Mutating a nanobody against a SnoaL-like protein

The target was a SnoaL-like domain-containing protein from Alphaproteobacteria.

Target sequence, possibly one domain of the protein: MARRNPGDRRKDAPVNSAVRPRGVTVQLLEDIGAAFNRHDIDAIIGFFAEDGEFDNARGPEIFGRRHTGKAELRAFFGELMAALPDIQWHAIDNRVDGDKGYSQWHRQATLPDGTVQDWLGLDIFTFKDGLIAKKDTYFKIVE

Starting nanobody, numbered sequentially along the chain: EVQLVESGGGVVQPGGSLRLSCVASRIDVSTKSMAWYRQTPGNQRDWLATIFNDGDLEYADSVKGRFTVSRDNAKNTVYLQMNSLRPEDTALYYCRDIFNDYWGQGTLVTVSS

Predicted structure:
């Protein structure tokens, strides 16, 4: 159930006559990070390819735990933000090389028991046609 | 331990209906995004439907219009209502807590005349 209210929601498409895949740039990485920091689930999912993958840093496999497809990604990120409503990713560095993006950040959140989480982390993105094909996440977990 | 227990599978003729149940213990389905998957031998599990933690619903194109996911929070149970069943719906059906990656053991649905 969408909770978005359409205040000034004008889906005025740019009058641009062409639509082309978004290039992989540092600005794209910044836009992705901003969507995560706004907790804007629709924007977050919109950056992913239809069959995009997210490998969570924690899980039972060498790659952590894999979530595939927009429905699983929406479920995961939406639940994360509901569980940690003040979670933020503070950017350290963003780099691109071809279809790869590298976002380094501090992840900060207050856990339900009042404990403050502050982890360094890294996303390695693989893009296809300007959309995230894979978000591969790594943490330095402070215990 | 968290347990998800599916039931309601069985043999049904084409065009028939079944309702699958997934009873959860040690998690509260009302706060979770819960999903249904199915699997045929030798293949990966295919996502079918999700009921999100906020109540929104999503369906795979292959089942949209025929399957309905719902939940009863008082019974801590998620349902999959399957209508207009086809032989290709024959599979082992699983429920899943997506965020925590808990799976049930599955319930078999066979669509055969």

None of these binders was made or tested, and all structures and binding effects are computed predictions.

The first variant was T31N+N100V. In the starting binder, Thr31 of CDR1 grazed the target's Glu79, and Asn100 of CDR3 grazed its Arg65. Scoring placed the variant's predicted binding below that of the parent, which was kept. The variant could not be positioned reliably on the target, and neither mutation could be singled out as the cause.

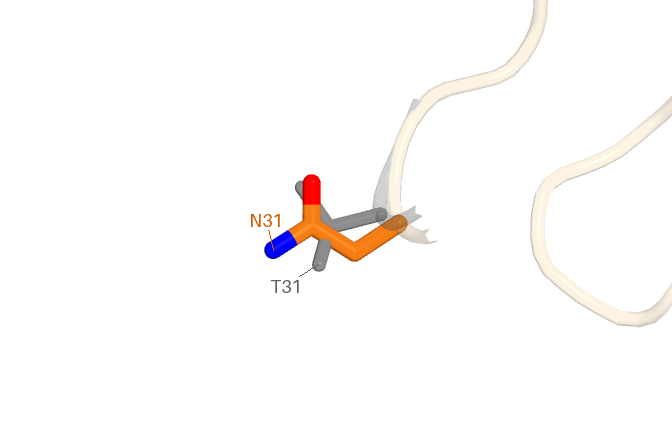
T31N overlaid on the parent's pose, with no target residue near enough to draw; in the close-ups, old side chains are gray, new ones orange and target residues blue. Only one of the repeated predictions is pictured each time, with dashes for its possible hydrogen bonds; the discussion ignores those that don't recur across predictions.

G55S altered a CDR2 glycine that had no consistent contact with the target. Relative to the parent, it made the predicted interaction weaker and was dropped. No dependable binding mode emerged. Glycine allows backbone angles that other residues resist, so the loop may have needed it to hold its shape.

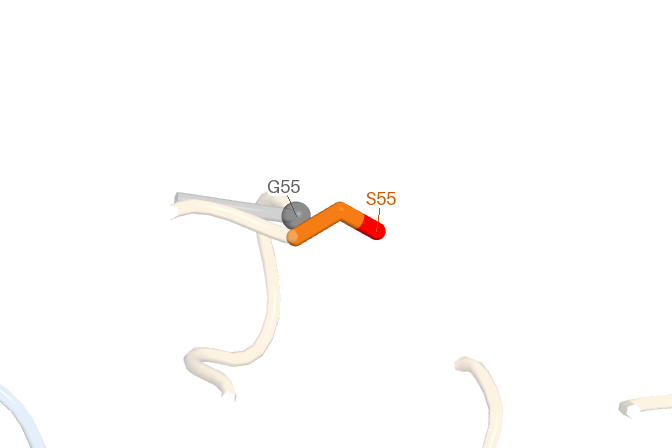
G55S, with no target residue near enough to draw.

S33N replaced a CDR1 serine that rested against the target's Ala75 and formed a backbone hydrogen bond with its Glu79. The predicted outcome for binding was a loss, and the serine stayed. The placement of this variant was uncertain. A side chain so close to the target helix probably had little room to grow.

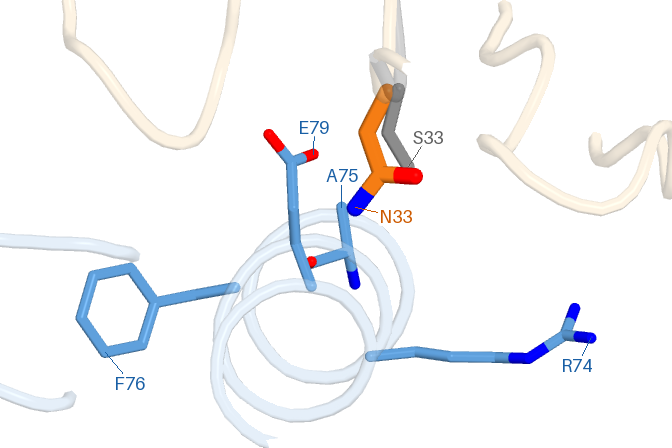
S33N overlaid on the parent's pose, with target Arg74, Ala75, Phe76 and Glu79.

The binder was next changed by T31K+N100D, at the two residues that brushed the target's Glu79 and Arg65. What followed was a predicted enhancement, and this variant became the parent. Both contacts remained marginal, although the binder's Lys32 now lay against Glu79 in addition to forming a salt bridge with it. Each new charge was opposite to that of its target neighbor, which may have helped, but their contributions were not separated.

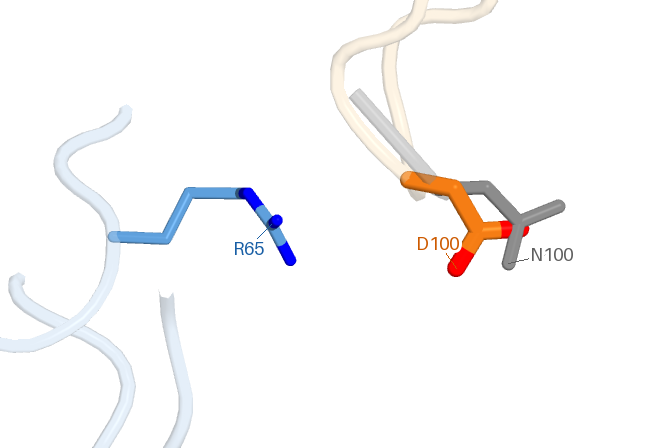
N100D, with target Arg65.

S33V+D101E combined another replacement of the binder's Ser33, beside target Ala75 and Glu79, with a lengthening of CDR3 Asp101, which had leaned on target Arg65 and formed a salt bridge with it. Scoring put its predicted binding far below the parent's, and it was discarded. No credible complex was obtained. The branched valine may have crowded the helix, or the longer acid may have fitted poorly beside the arginine.

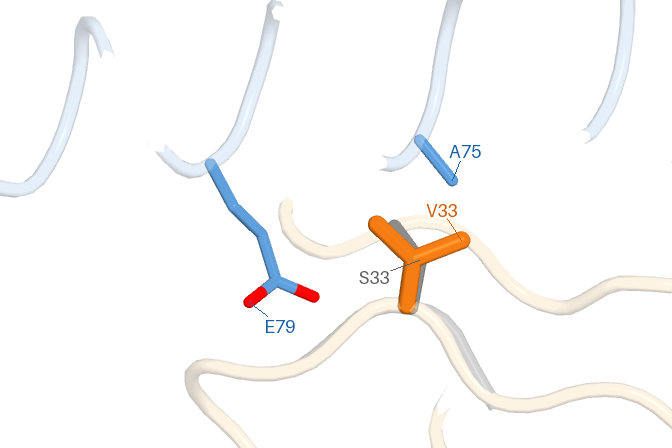
S33V overlaid on the parent's pose, with target Ala75 and Glu79.

N53Y enlarged a CDR2 residue that only skimmed Gly78, Glu79 and Ala82 of the target. Relative to the parent, the modelled interaction was stronger, and the mutation was carried forward. The binder's Tyr53 settled against those same residues. Glycine and alanine leave a shallow, open patch on a helix, and a flat aromatic ring probably covered it better than asparagine could.

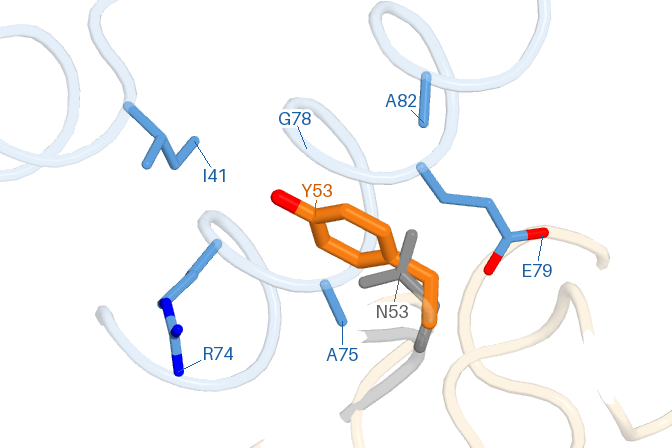
N53Y, with target Ile41, Arg74, Ala75, Gly78, Glu79 and Ala82.

Y53F removed the hydroxyl from the ring lying on that patch. The computed outcome for binding was a loss, so tyrosine was retained. The binder's Phe53 still covered target Gly78, Glu79 and Ala82, leaving the difference unexplained by contacts. A polar tip may simply have suited a partly exposed position.

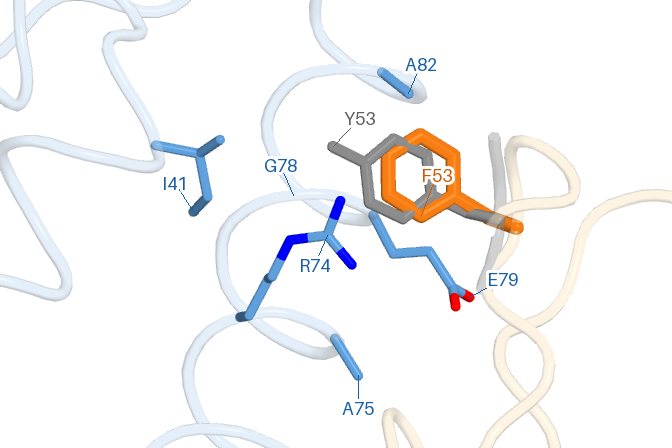
Y53F, with target Ile41, Arg74, Ala75, Gly78, Glu79 and Ala82.

D100I exchanged the binder's aspartate at the fringe of target Arg65 for a branched hydrocarbon. Severe impairment of binding was predicted, and the parent stood. The variant had no well-defined pose. Like the earlier valine at this position, isoleucine branches next to the backbone and offers arginine no polar partner, and either property could have mattered.

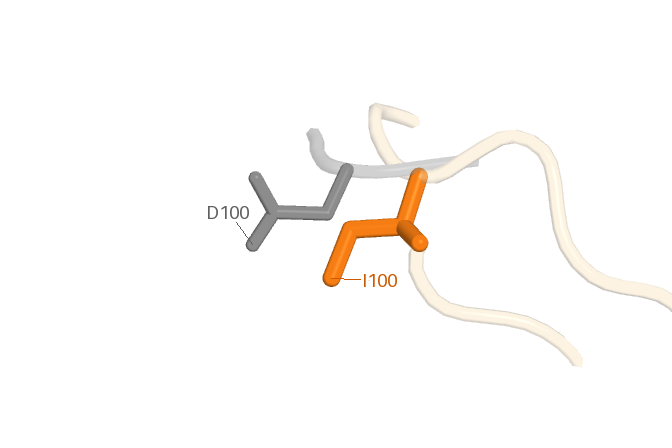
D100I overlaid on the parent's pose, with no target residue near enough to draw.

S33R put a long, positive side chain in place of the binder serine adjoining target Ala75 and Glu79. Scoring placed it far below the parent in predicted binding, and it was rejected. Its position on the target was unresolved. Although arginine could in principle pair with the glutamate, every larger residue tried here had accompanied a loss, suggesting that space mattered more than charge.

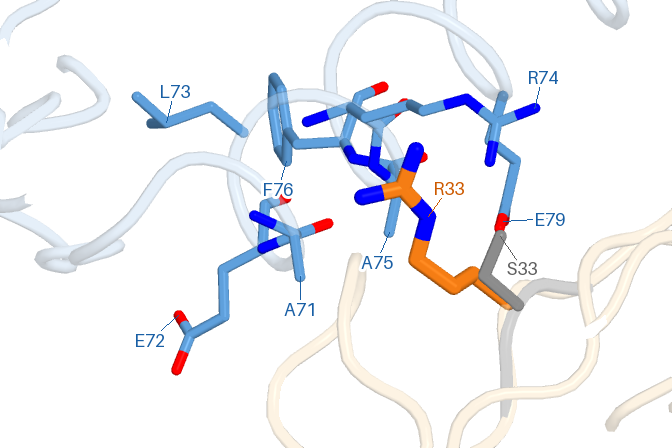
S33R overlaid on the parent's pose, with target Ala71, Glu72, Leu73, Arg74, Ala75, Phe76 and Glu79.

D100W returned to the binder aspartate that lightly touched target Arg65. Relative to the parent, it strengthened the predicted interaction, and it was adopted. The binder's Trp100 made a backbone hydrogen bond with Arg65, so a negative charge was evidently not required here. Tryptophan is unbranched at the beta carbon and its ring is a good partner for arginine, so it may have seated the loop in a way that the small branched residues could not.

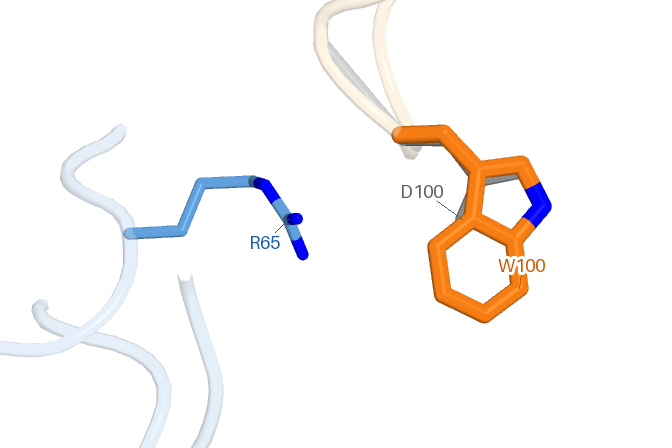
D100W, with target Arg65.

D28S+F52N changed CDR1 Asp28, which had no stable target contact, and CDR2 Phe52, which lay across target Ala71, Arg74 and Ala75. The predicted outcome was a wash, and the parent was kept. The binder's Ser28 stayed clear of the target, while its Asn52 only brushed Arg74 and Ala75. The salt bridge from binder Asp54 to Arg74 disappeared, as did the backbone bond from Trp100 to Arg65. In the binder's framework, however, Tyr37 gained a hydrogen bond to target Glu72, and Trp47 came to rest on Ala71. These gains and losses may have cancelled.

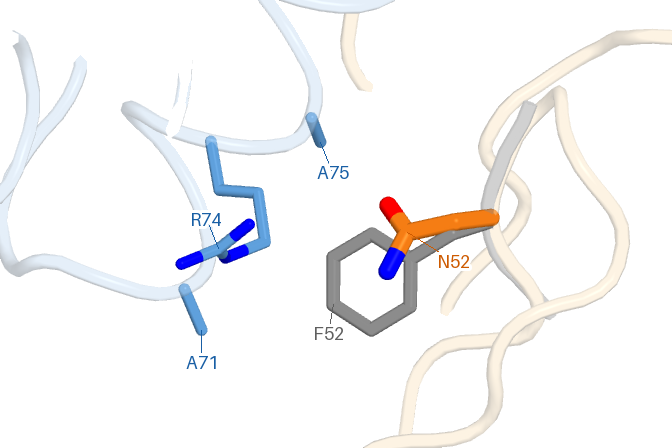
F52N, with target Ala71, Arg74 and Ala75.

The binder was then changed by K32R+F99I. Its Lys32 had lain against target Glu79 in a salt bridge, and CDR3 Phe99 had pressed on target Phe76, Glu79 and Leu80. A large impairment of binding was predicted, and neither mutation was kept. Arg32 preserved the lysine's contacts, and Ile99 still met the target's Phe76 and Glu79 but no longer Leu80. So modest a change in contacts did not readily explain the size of the loss, which could have come from either mutation.

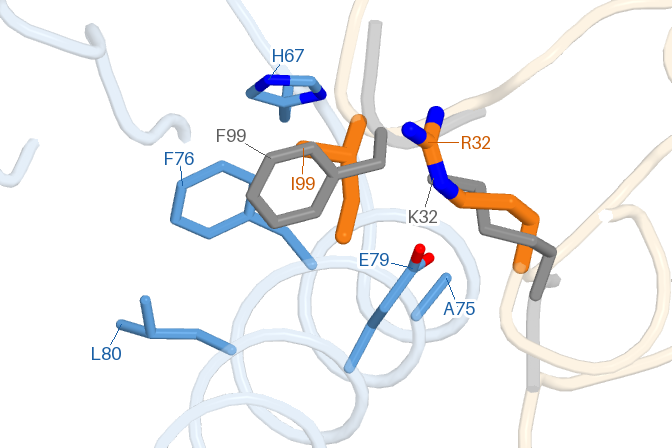
F99I and K32R, with target His67, Ala75, Phe76, Glu79 and Leu80.

Y53S cut the binder's ring over target Gly78, Glu79 and Ala82 down to a short hydroxyl side chain. Scoring left its predicted binding far below the parent's, and tyrosine remained. No trustworthy pose was found. A hydroxyl without the ring was presumably too small to cover the patch.

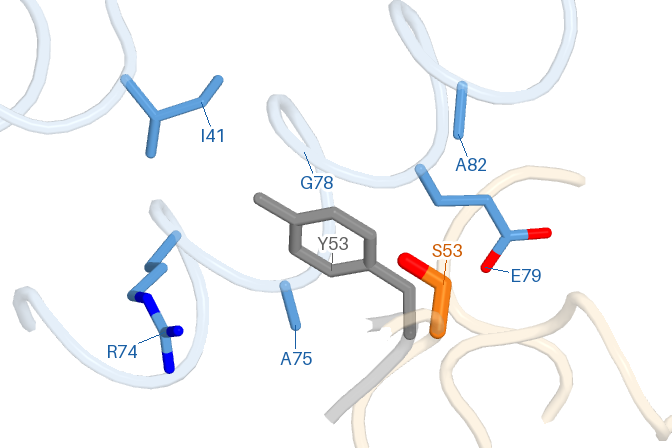
Y53S, with target Ile41, Arg74, Ala75, Gly78, Glu79 and Ala82.

Y53K+D101E replaced the same tyrosine together with the binder's Asp101, which by now only grazed target Arg65. Relative to the parent, the expected interaction was much weaker, and the variant was set aside. It could not be docked with any assurance. Flexible lysine was probably a poor substitute for a flat ring, but D101E had also appeared in an earlier large loss and may have contributed.

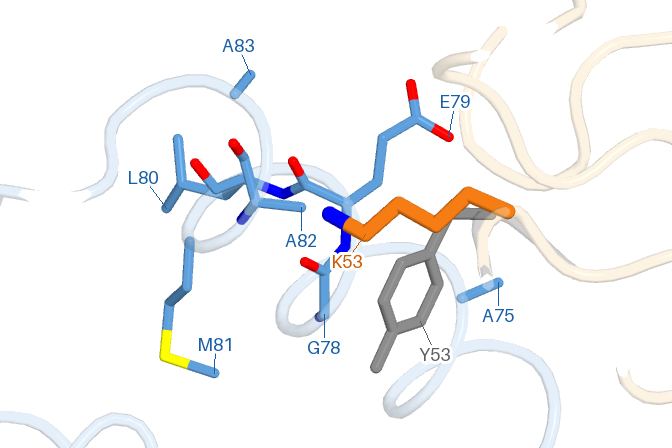
Y53K overlaid on the parent's pose, with target Ala75, Gly78, Glu79, Leu80, Met81, Ala82 and Ala83.

K31G+W100L removed the binder lysine that skirted target Glu79 and the tryptophan whose backbone bonded to target Arg65. The predicted outcome for binding was a loss, leaving the parent in place. Gly31 remained at the edge of Glu79. Leu100 kept only a faint contact with Arg65, although the binder's Asp101 regained its salt bridge to that residue. The result fitted a poor tolerance of aliphatic side chains at position 100, but the lost charge at 31 could also have counted.

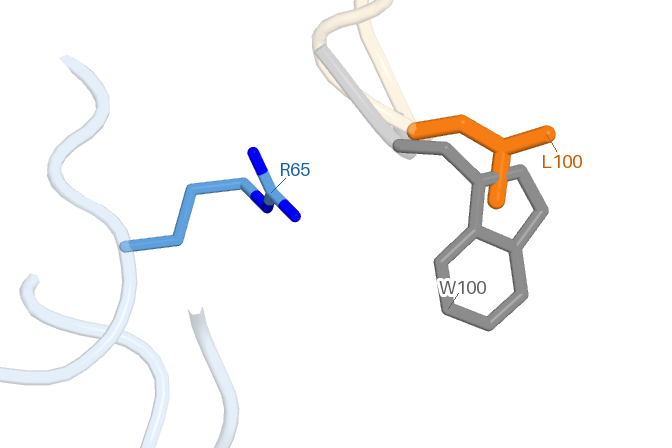
W100L, with target Arg65.

I98T+F99A reduced two neighboring hydrophobic residues of CDR3. Ile98 had sat against target Glu72 and Ala75, and Phe99 against target Phe76, Glu79 and Leu80. What followed was a predicted enhancement of binding, and the variant became the parent. Thr98 kept the isoleucine's contacts, while Ala99 nestled against the target's Ala75 and Phe76 and formed a backbone hydrogen bond with its His67. Elsewhere in the binder, Trp100 now lay against Arg65 and Phe76, and Ser33 added a hydrogen bond to Glu79. The binder's Lys32 kept its salt bridge but no longer rested on Glu79, and its Phe52 left Ala75.

Alanine may have let the loop approach more closely and made room for the tryptophan, which the bulkier isoleucine tried earlier might not have allowed. Threonine may also have suited the neighboring target glutamate better than a hydrocarbon did. Neither mutation was tried alone, so the gain belonged to the pair.

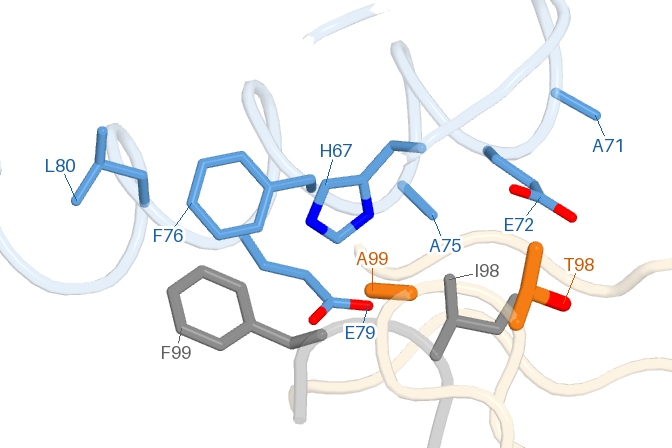
F99A and I98T, with target His67, Ala71, Glu72, Ala75, Phe76, Glu79 and Leu80.

D56E lengthened a CDR2 aspartate that formed a salt bridge with target Arg74. Scoring placed its predicted binding about level with the parent's, and it was not adopted. The binder's Glu56 made only glancing contact with the arginine. The bridge may have been worth little, perhaps because the binder's Asp54 could also pair with Arg74.

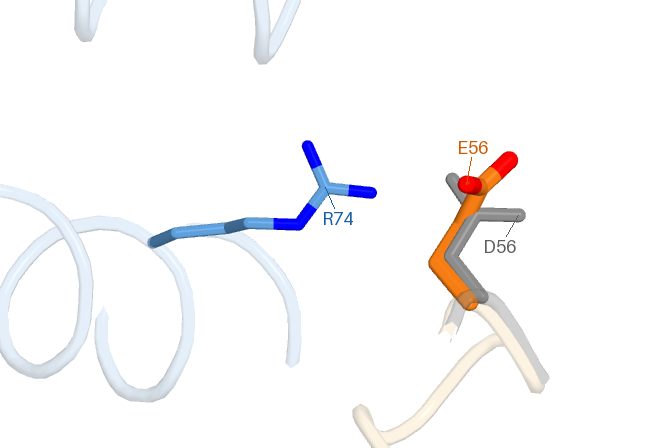
D56E, with target Arg74.

Y53Q substituted a flexible amide for the binder's ring on target Gly78, Glu79 and Ala82. Relative to the parent, it weakened the predicted interaction and was dropped. Gln53 hydrogen-bonded to the backbone of Gly78 and lay against Gly78 and Glu79, but lost Ala82. The binder's Trp100 gained a hydrogen bond to Glu79, while its Ser33 lost one. The new polar contacts apparently did not make up for the ring's broader coverage.

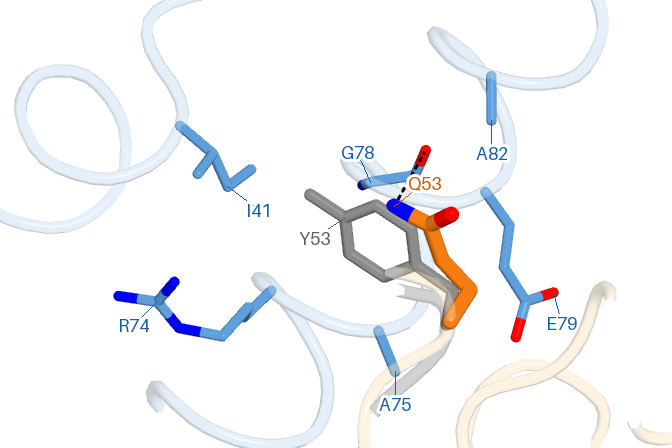
Y53Q, with target Ile41, Arg74, Ala75, Gly78, Glu79 and Ala82.

The best design overall differed from the start by T31K+N53Y+I98T+F99A+N100W. It was predicted to bind far better than the starting nanobody, and its interface was modelled with confidence.

Final sequence: EVQLVESGGGVVQPGGSLRLSCVASRIDVSKKSMAWYRQTPGNQRDWLATIFYDGDLEYADSVKGRFTVSRDNAKNTVYLQMNSLRPEDTALYYCRDTAWDYWGQGTLVTVSS

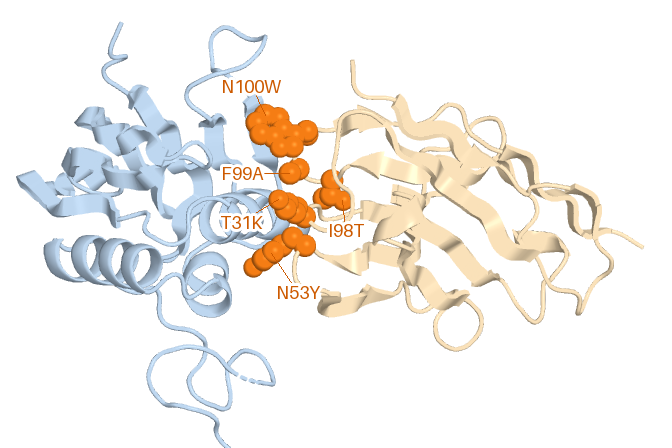
The whole final complex, with the target pale blue, the binder pale orange and the side chains that differ from the start as orange spheres.

The predictions favored a binder that fitted closely along the target helix from Ala71 to Ala82 and reached the strand residues Arg65 and His67. Binder position 53 was best served by tyrosine, whose ring covered target Gly78, Glu79 and Ala82. Position 33 favored a small serine beside Ala75, hydrogen-bonded to Glu79. In CDR3, the preferred combination was compact Thr98 and Ala99, the latter bonding through its backbone to His67, followed by a large Trp100 against Arg65 and Phe76. Salt bridges joined binder Lys32 to target Glu79, binder Arg96 to target Glu72, and binder Asp54 and Asp56 to target Arg74, although not all were tested. The binder's Asp97 remained near the like-charged Glu79 and was never varied, while its Phe52 and Asp56 appeared more tolerant of change.

The predictions disfavored enlarging binder Ser33, replacing Gly55 with serine, removing either the ring or the hydroxyl of Tyr53, and placing aliphatic residues at position 100, most clearly isoleucine. D101E and K32R+F99I also warranted caution, though their individual effects were never isolated. Overall, the models favored aromatic side chains over the open parts of this surface and small ones where the binder's backbone came close.